The target is a DUF2505 domain-containing protein from a BD1-7 clade bacterium, possibly a single domain of it.

Target sequence: MSVKYNLPYDAESVFELLTDPDFLVQRSLECGELSADAEVEEDGIKTHVIMNREVVRELPKVLAKIFDPKQTLHMKESWQQVGSNFVGKSEFTIEGQPASLSADMTIKPTNSGCEYAITYKAKANIPLVGGKVEKFIIANCEDAIPKEVAFLEEKLAG

Starting minibinder sequence: SNPIAASLTEGERQAGQEHLMASIRENKLSPQLIRFYARHFSAFKDVFSPERQRELRELLRRAQQ

The two are predicted to dock like this:
């Protein structure tokens, strides 16, 4: 699954917010998550982001018997500058569940600002229900990503 | 009714049953996934015949030891 956003802000400003721990926590809370924490560390080459997030999900009936609607998400993410582009990789896991989400991100300078691109994939190797779990994770991303980008734009504007 | 059993076609049920049982017998499931099926046995059992339910319960019990 892939989405792209053309933002009227330079790539560096977008990257700086996406790696700001206070912004990341505020984004989670603004999107209705119960709690979040974020740590950001640079190692001279890469910027590393670690988040823990608590959320409440509305589960389809097939999943409600086997998953708690209150979920703790663990995220590990890294960013690196490659030429004039910023390249990110993210992995989310759901505490206590054999399911994950991976994402690849780019922030590429354009004449009018930048292009922010996200490609993501859910993985749940769970016999009988894995495909349903993957579809649920993808649906949550389809709902959340536009809201997260709208908040990013709001903070960039002001 | 059982939402998991109801959500599967007959072909998905048969293929998923065989995949799960073979994976347990061949030690291809992670400890996390073994615990998942053991914890939620009542949610999964109705996909299986009574004979297969007994076999699944025993396989899960042994895999947790």
């Amino acid at each position: 699954m892939s989405v792209k956003y053309n933002l009227p802000y330079d790539a560096e400003s977008v990257f700086e917010l996406l790696t700001d721990p206070d912004f990341l926590v505020q984004r989670s809370l603004e999107c209705g998550e119960l709690s979040a924490d974020a740590e950001v560390e640079e190692d001279g080459i890469k910027t590393h982001v670690i988040m823990n997030r608590e959320v409440v999900r509305e589960l389809p009936k097939v999943l409600a018997k086997i998953f708690d609607p209150k979920q703790t998400l663990h995220m590990k993410e890294s960013w690196q500058q490659v030429g004039s582009n910023f390249v990110g990789k993210s992995e989310f896991t759901i505490e206590g569940q054999p399911a994950s989400l991976s994402a690849d991100m780019t922030i590429k300078p354009t004449n009018s600002g930048c292009e922010y691109a996200i490609t993501y994939k859910a993985k749940a190797n769970i016999p009988l229900v894995g495909g349903k779990v993957e579809k649920f994770i993808i649906a949550n991303c389809e709902d959340a990503i536009p809201k997260e980008v709208a908040f990013l734009e709001e903070k960039l504007a002001g | 009714s059982n939402p998991i059993a109801a959500s599967l076609t007959e072909g998905e049920r048969q293929a998923g049953q065989e995949h799960l049982m073979a994976s347990i017998r061949e030690n291809k499931l992670s400890p996390q996934l073994i615990r998942f099926y053991a914890r939620h046995f009542s949610a999964f059992k109705d996909v299986f015949s009574p004979e297969r339910q007994r076999e699944l319960r025993e396989l899960l019990r042994r895999a947790q030891q």

All structures and binding effects here are computational predictions, with no experimental measurement behind them.

Design 1 makes the substitution Arg35→Pro early in the binder's third helix, where arginine has no stable target contact. This is predicted to strengthen binding, so it becomes the reference, the best design so far and the basis for further substitutions. Proline makes no stable contact either, but binder Leu29 gains target Pro127 while binder Phe36 loses target Ile126. Proline may help indirectly by stiffening the start of the helix.

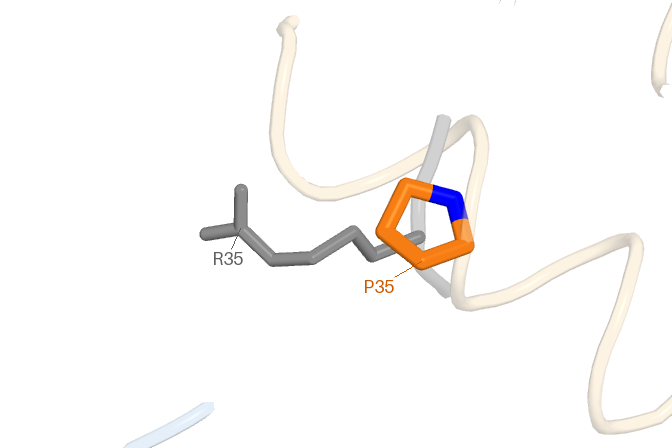
Arg35→Pro, with no target residue near enough to draw; close-ups show old side chains in gray, new ones in orange and target residues in blue. The close-ups each come from a single predicted structure, whose polar contacts are dashed; the text goes by what most predictions agree on, which may be fewer bonds.

Design 2 combines Gly16→Ala in helix 2 with His40→Phe in helix 3. Gly16 grazes target Leu128, while His40 contacts target Ile66 and hydrogen-bonds to its backbone. The pair is predicted to weaken binding. The binder shifts, with Ala16 against target Leu128 and Phe40 against target Ile66, Ile126 and Pro127. The histidine's hydrogen bond and some helix 1 contacts disappear, but neither substitution can yet be blamed.

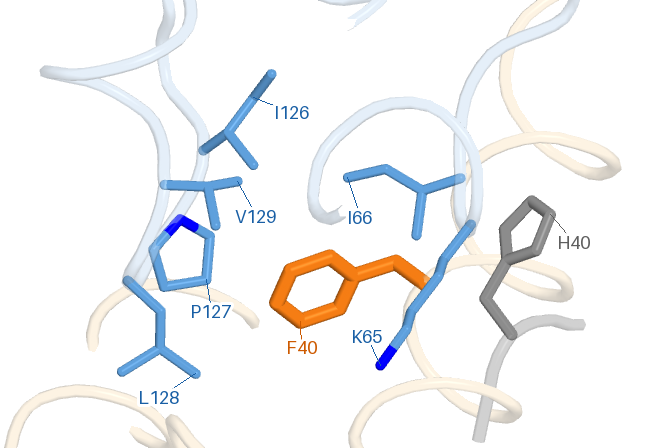
His40→Phe among target Ile66, Ile126, Pro127 and Leu128.

Design 3 carries Leu33→Pro and Val47→Tyr, both in helix 3. Leu33 rests against target Pro98 and Ile126, and Val47 against target Leu128. Predicted binding weakens sharply, and the binder cannot be placed reliably. Proline may remove useful nonpolar contact, or tyrosine may be too bulky.

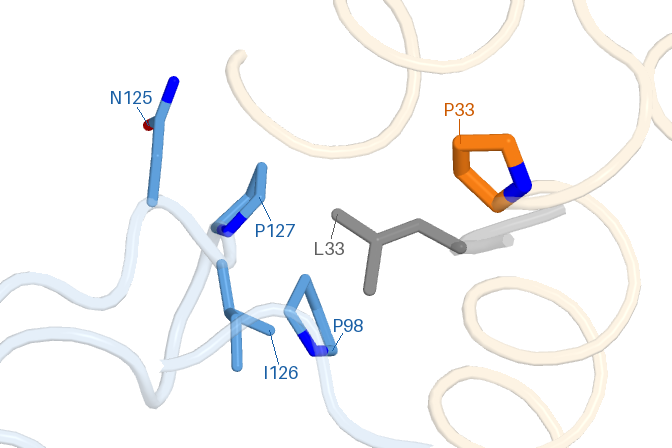
Leu33→Pro overlaid on the reference pose, near target Pro98 and Ile126.

In design 4, Gly16→Leu replaces the glycine that brushes target Leu128. This is predicted to weaken binding greatly, leaving no dependable model of the complex. A large side chain probably lacks room where the target loop approaches helix 2.

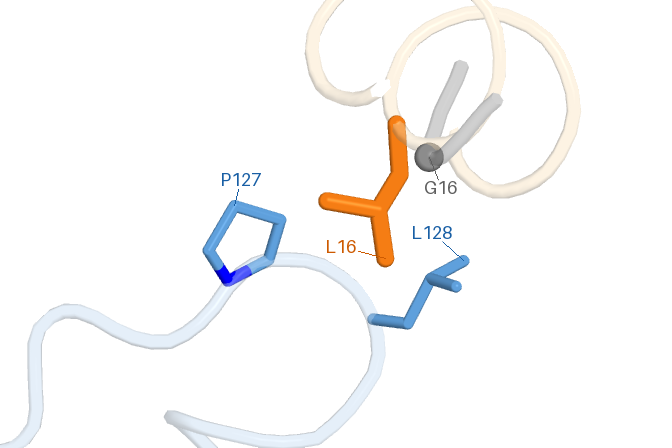
Gly16→Leu overlaid on the reference pose, beside target Pro127 and Leu128.

Design 5 brings together Ile4→Arg, Leu20→Met and Phe36→Tyr. On the target, Ile4 touches Val62, Ile66 and Val129, Leu20 touches Pro127, and Phe36 touches Ile66 and Phe67. Much weaker binding is predicted, with the binder's position uncertain. A charge or a hydroxyl could be costly against these nonpolar surfaces, though the effects cannot be separated.

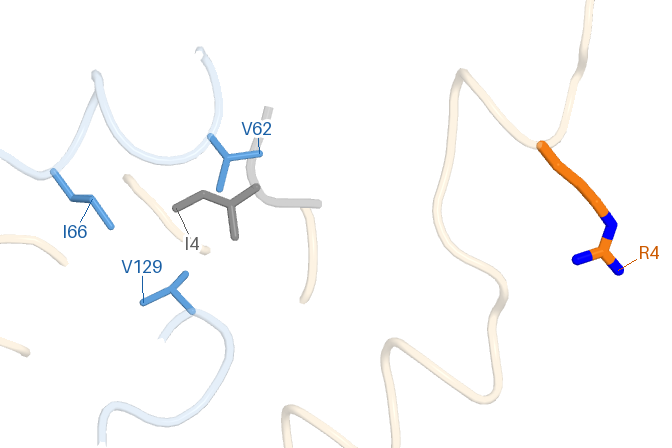
Ile4→Arg overlaid on the reference pose, facing target Val62, Ile66 and Val129.

Design 6 tests His40→Phe alone, replacing the histidine bonded to the backbone of target Ile66. Predicted binding is essentially unchanged, and the reference stays. The pose shifts, and Phe40 meets target Ile66, Ile126, Pro127 and Leu128. This broader contact may offset the lost hydrogen bond and helix 1 contacts. The comparison suggests that Ala16 is the liability in design 2, at least in that setting.

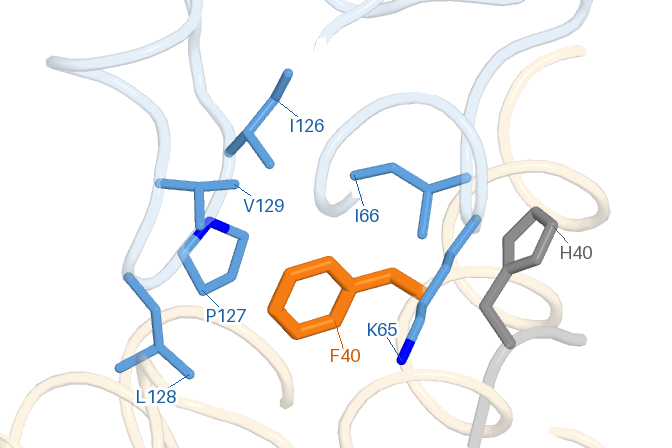
His40→Phe between target Ile66 and the loop from Ile126 to Val129.

Design 7 makes Pro3→Ala in helix 1, where proline lies against target Lys61 and Lys65. The substitution is predicted to leave binding about the same and is not kept. Ala3 only skims target Val62, while binder Ser7 gains a backbone hydrogen bond to target Lys132. The proline's contacts seem dispensable.

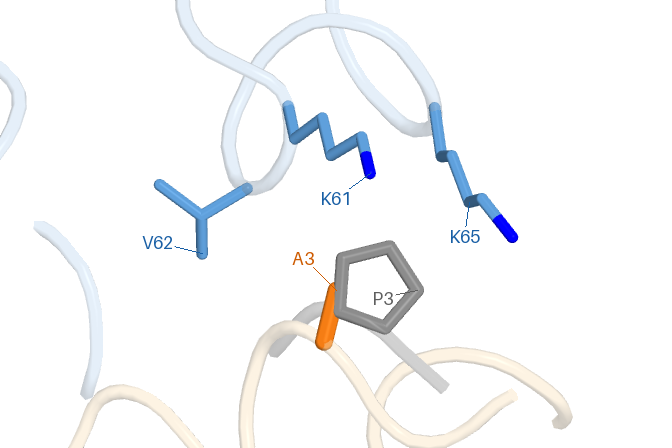
Pro3→Ala near target Lys61, Val62 and Lys65.

Design 8 uses Ile4→Leu, changing the branching of the side chain that meets target Val62, Ile66 and Val129. It is predicted to weaken binding severely. Leu4 keeps both valines but loses Ile66, and binder Val47 loses target Leu128, although binder Ser7 again bonds to target Lys132. These modest changes do not readily explain so large an effect.

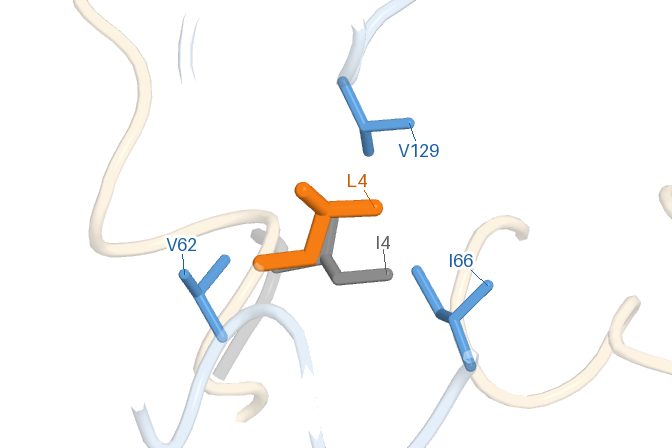
Ile4→Leu beside target Val62, Ile66 and Val129.

Design 9 combines Gln32→Tyr, Phe44→Val and Val47→Tyr. Gln32, in the loop before helix 3, touches target Gln97 and Pro98. Phe44 covers target Ile66, Leu128 and Val129, and Val47 adjoins that same leucine. Binding is expected to weaken drastically, and no trustworthy pose emerges. Shrinking Phe44 may leave a cavity, while Tyr47, shared with design 3, is also suspect.

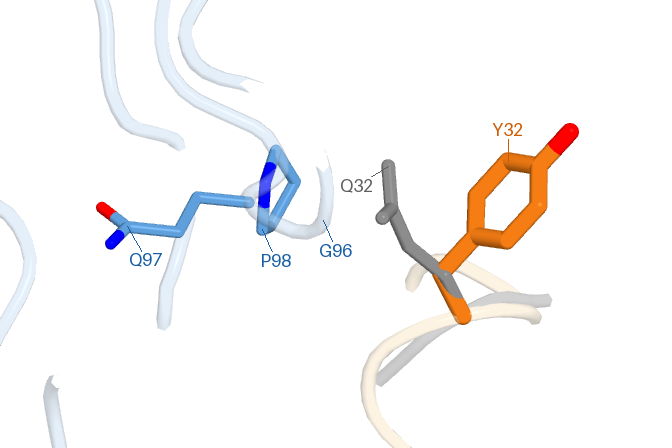
Gln32→Tyr overlaid on the reference pose, near target Gln97 and Pro98.

Design 10 introduces Ser7→Asp, Leu33→Val and His40→Met. Ser7 lightly touches target Val62 and Lys132, Leu33 meets target Pro98 and Ile126, and His40 bonds to the backbone of target Ile66. Together they are predicted to weaken binding greatly, and the pose is unresolved. Valine's shorter reach and methionine's inability to replace the hydrogen bond are possible causes.

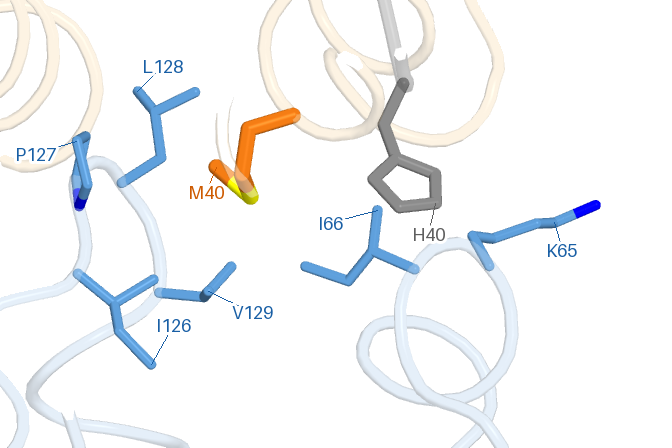
His40→Met near target Ile66, Ile126, Pro127 and Leu128.

In design 11, Gly16→Ser puts a small polar side chain where glycine just reaches target Leu128. The prediction is weaker binding. Ser16 presses against that leucine, but binder His40 loses its hydrogen bond and binder Val47 its contact with the leucine. In this reference, even a small addition at position 16 seems to disturb the fit.

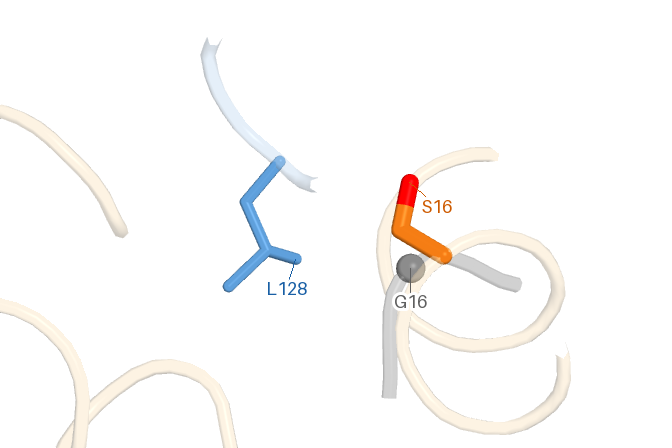
Gly16→Ser next to target Leu128.

Design 12 joins His19→Ser, Gln32→Asp and Leu33→Val. On the target, His19 contacts Pro127, Gln32 contacts Gln97 and Pro98, and Leu33 contacts Pro98 and Ile126. A large weakening of binding is predicted. Ser19 has no lasting contact, and Asp32 and Val33 retain only target Pro98. Binder Phe36 and Tyr37 pick up target Ile126, apparently too little to make up for the shorter side chains.

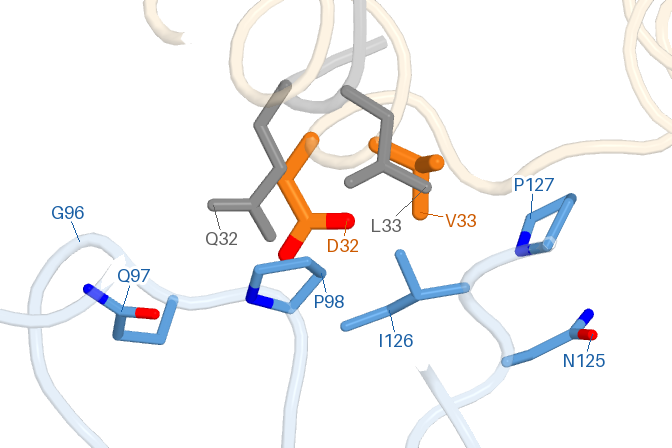
Leu33→Val and Gln32→Asp near target Gln97, Pro98 and Ile126.

Design 13 pairs Gly11→Ala in helix 2 with Leu29→Asp in the following loop. Gly11 has no stable target contact, and Leu29 touches target Pro127. The pair is predicted to strengthen binding and becomes the reference. Neither new residue holds a target contact, but the binder resettles. Its His19 now hydrogen-bonds to target Asn125 and touches target Ile126, and its Leu33 reaches target Gln97, while helix 1 releases target Lys61, Lys65 and Ile66. Alanine may steady the helix, or aspartate may favor the new pose.

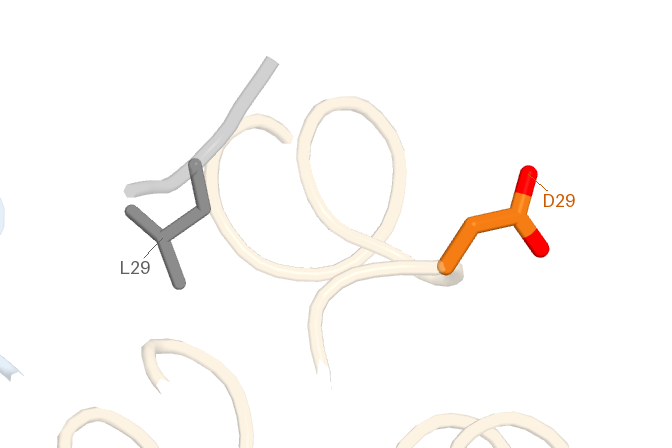
Leu29→Asp with the old binder overlaid on the new pose and no target residue near enough to draw.

Design 14 makes Phe44→Tyr, adding a hydroxyl to the ring that covers target Ile66, Leu128 and Val129. This is predicted to weaken binding. Tyr44 keeps those contacts and hydrogen-bonds to the backbone of target Val62, while binder His19 loses target Ile126. The new bond may not repay the cost of taking a hydroxyl out of water.

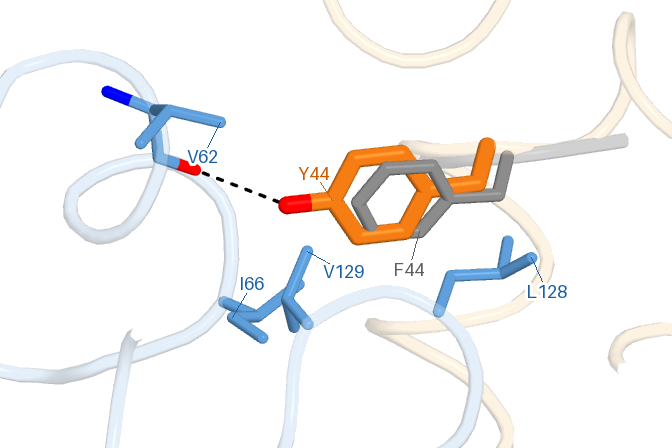
Phe44→Tyr among target Val62, Ile66, Leu128 and Val129.

Design 15 returns to His40→Phe. In the current pose, histidine touches target Pro127 and hydrogen-bonds to its backbone. Stronger binding is predicted, and this becomes the reference. Phe40 bridges target Ile66, Ile126, Pro127 and Leu128, and binder Leu8 gains that leucine as binder Phe44 loses it. Unlike in design 6, the helix 1 contacts are already surrendered, which may let the ring's broader contact yield a net gain.

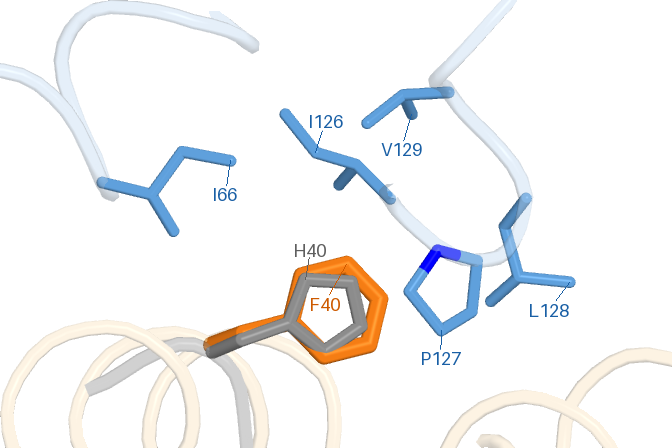
His40→Phe with target Ile66, Ile126, Pro127 and Leu128.

Design 16 combines Ile4→Met and Tyr37→Arg. Ile4 touches target Val62 and Val129, while Tyr37, in helix 3, contacts target Pro98 and hydrogen-bonds to the backbone of target Asn125. Predicted binding hardly moves, so neither is retained. Met4 trades target Val62 for Leu128, and Arg37 reproduces the tyrosine's interactions, which may explain the tolerance.

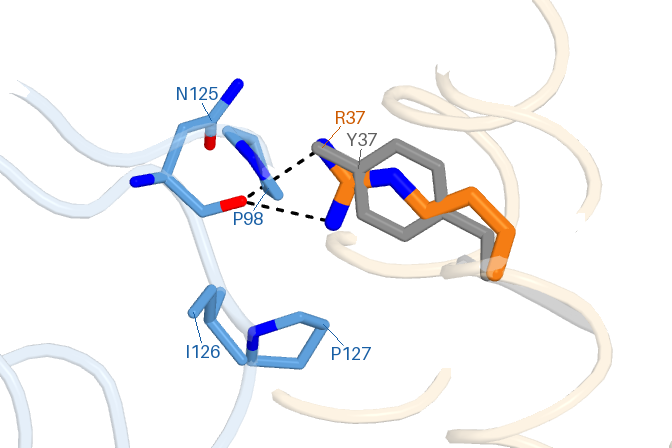
Tyr37→Arg beside target Pro98 and Asn125.

Design 17 carries Ile4→Leu, Gly16→Ala and Gln17→Phe. Ile4 meets target Val62 and Val129, Gly16 grazes target Pro127 and Leu128, and neighboring Gln17 has no stable target contact. The combination is predicted to strengthen binding and becomes the reference. Ala16 sits against target Leu128, Leu4 only brushes target Val62, Leu128 and Val129, and Phe17 makes no steady contact. The shifted pose may accommodate substitutions that were costly earlier, or Phe17 may help the binder's fold; none can be credited individually.

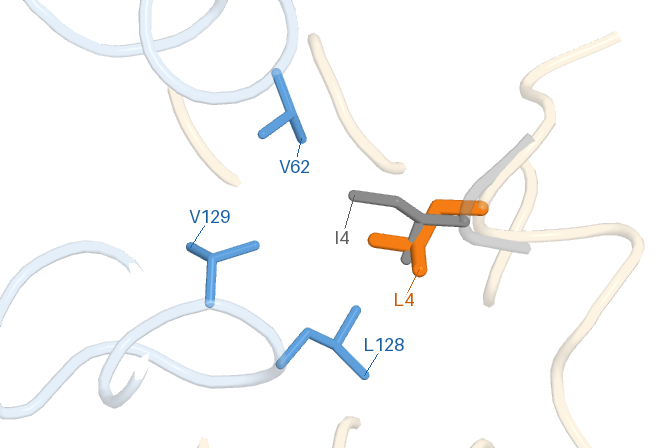
Ile4→Leu near target Val62, Leu128 and Val129.

Design 17 is the best overall, with a confidently modelled interface and much stronger predicted binding than the start. It carries Ile4→Leu, Gly11→Ala, Gly16→Ala, Gln17→Phe, Leu29→Asp, Arg35→Pro and His40→Phe.

Final sequence: SNPLAASLTEAERQAAFEHLMASIRENKDSPQLIPFYARFFSAFKDVFSPERQRELRELLRRAQQ

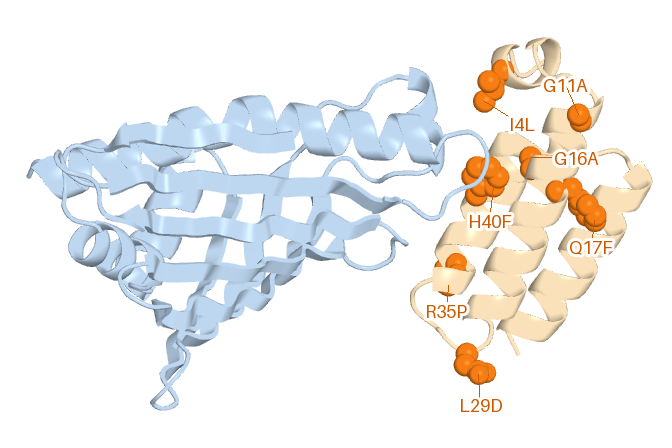
The final complex, with the target pale blue, the binder pale orange and side chains that differ from the start as orange spheres.

The predictions favor a largely nonpolar binder face around the target's Ile126–Leu128 loop and the patch formed by its Val62, Ile66 and Phe67. Phenylalanines at binder positions 36, 40 and 44 form the center. Binder Leu8, Ala16 and Val47 surround target Leu128, Leu20 covers target Pro127, and Leu33 meets target Gln97 and Pro98. Hydrogen bonding is favored at target Asn125, from binder His19 and a long donor side chain at position 37, such as tyrosine or arginine.

The predictions argue against bulk or a hydroxyl at binder position 16, and against tyrosine at 44. Shortening Leu33 or enlarging Val47 also looks risky, though both are tested only in combinations. The preferences at positions 4, 16 and 40 depend on the rest of the binder, so they are worth retesting whenever the pose shifts.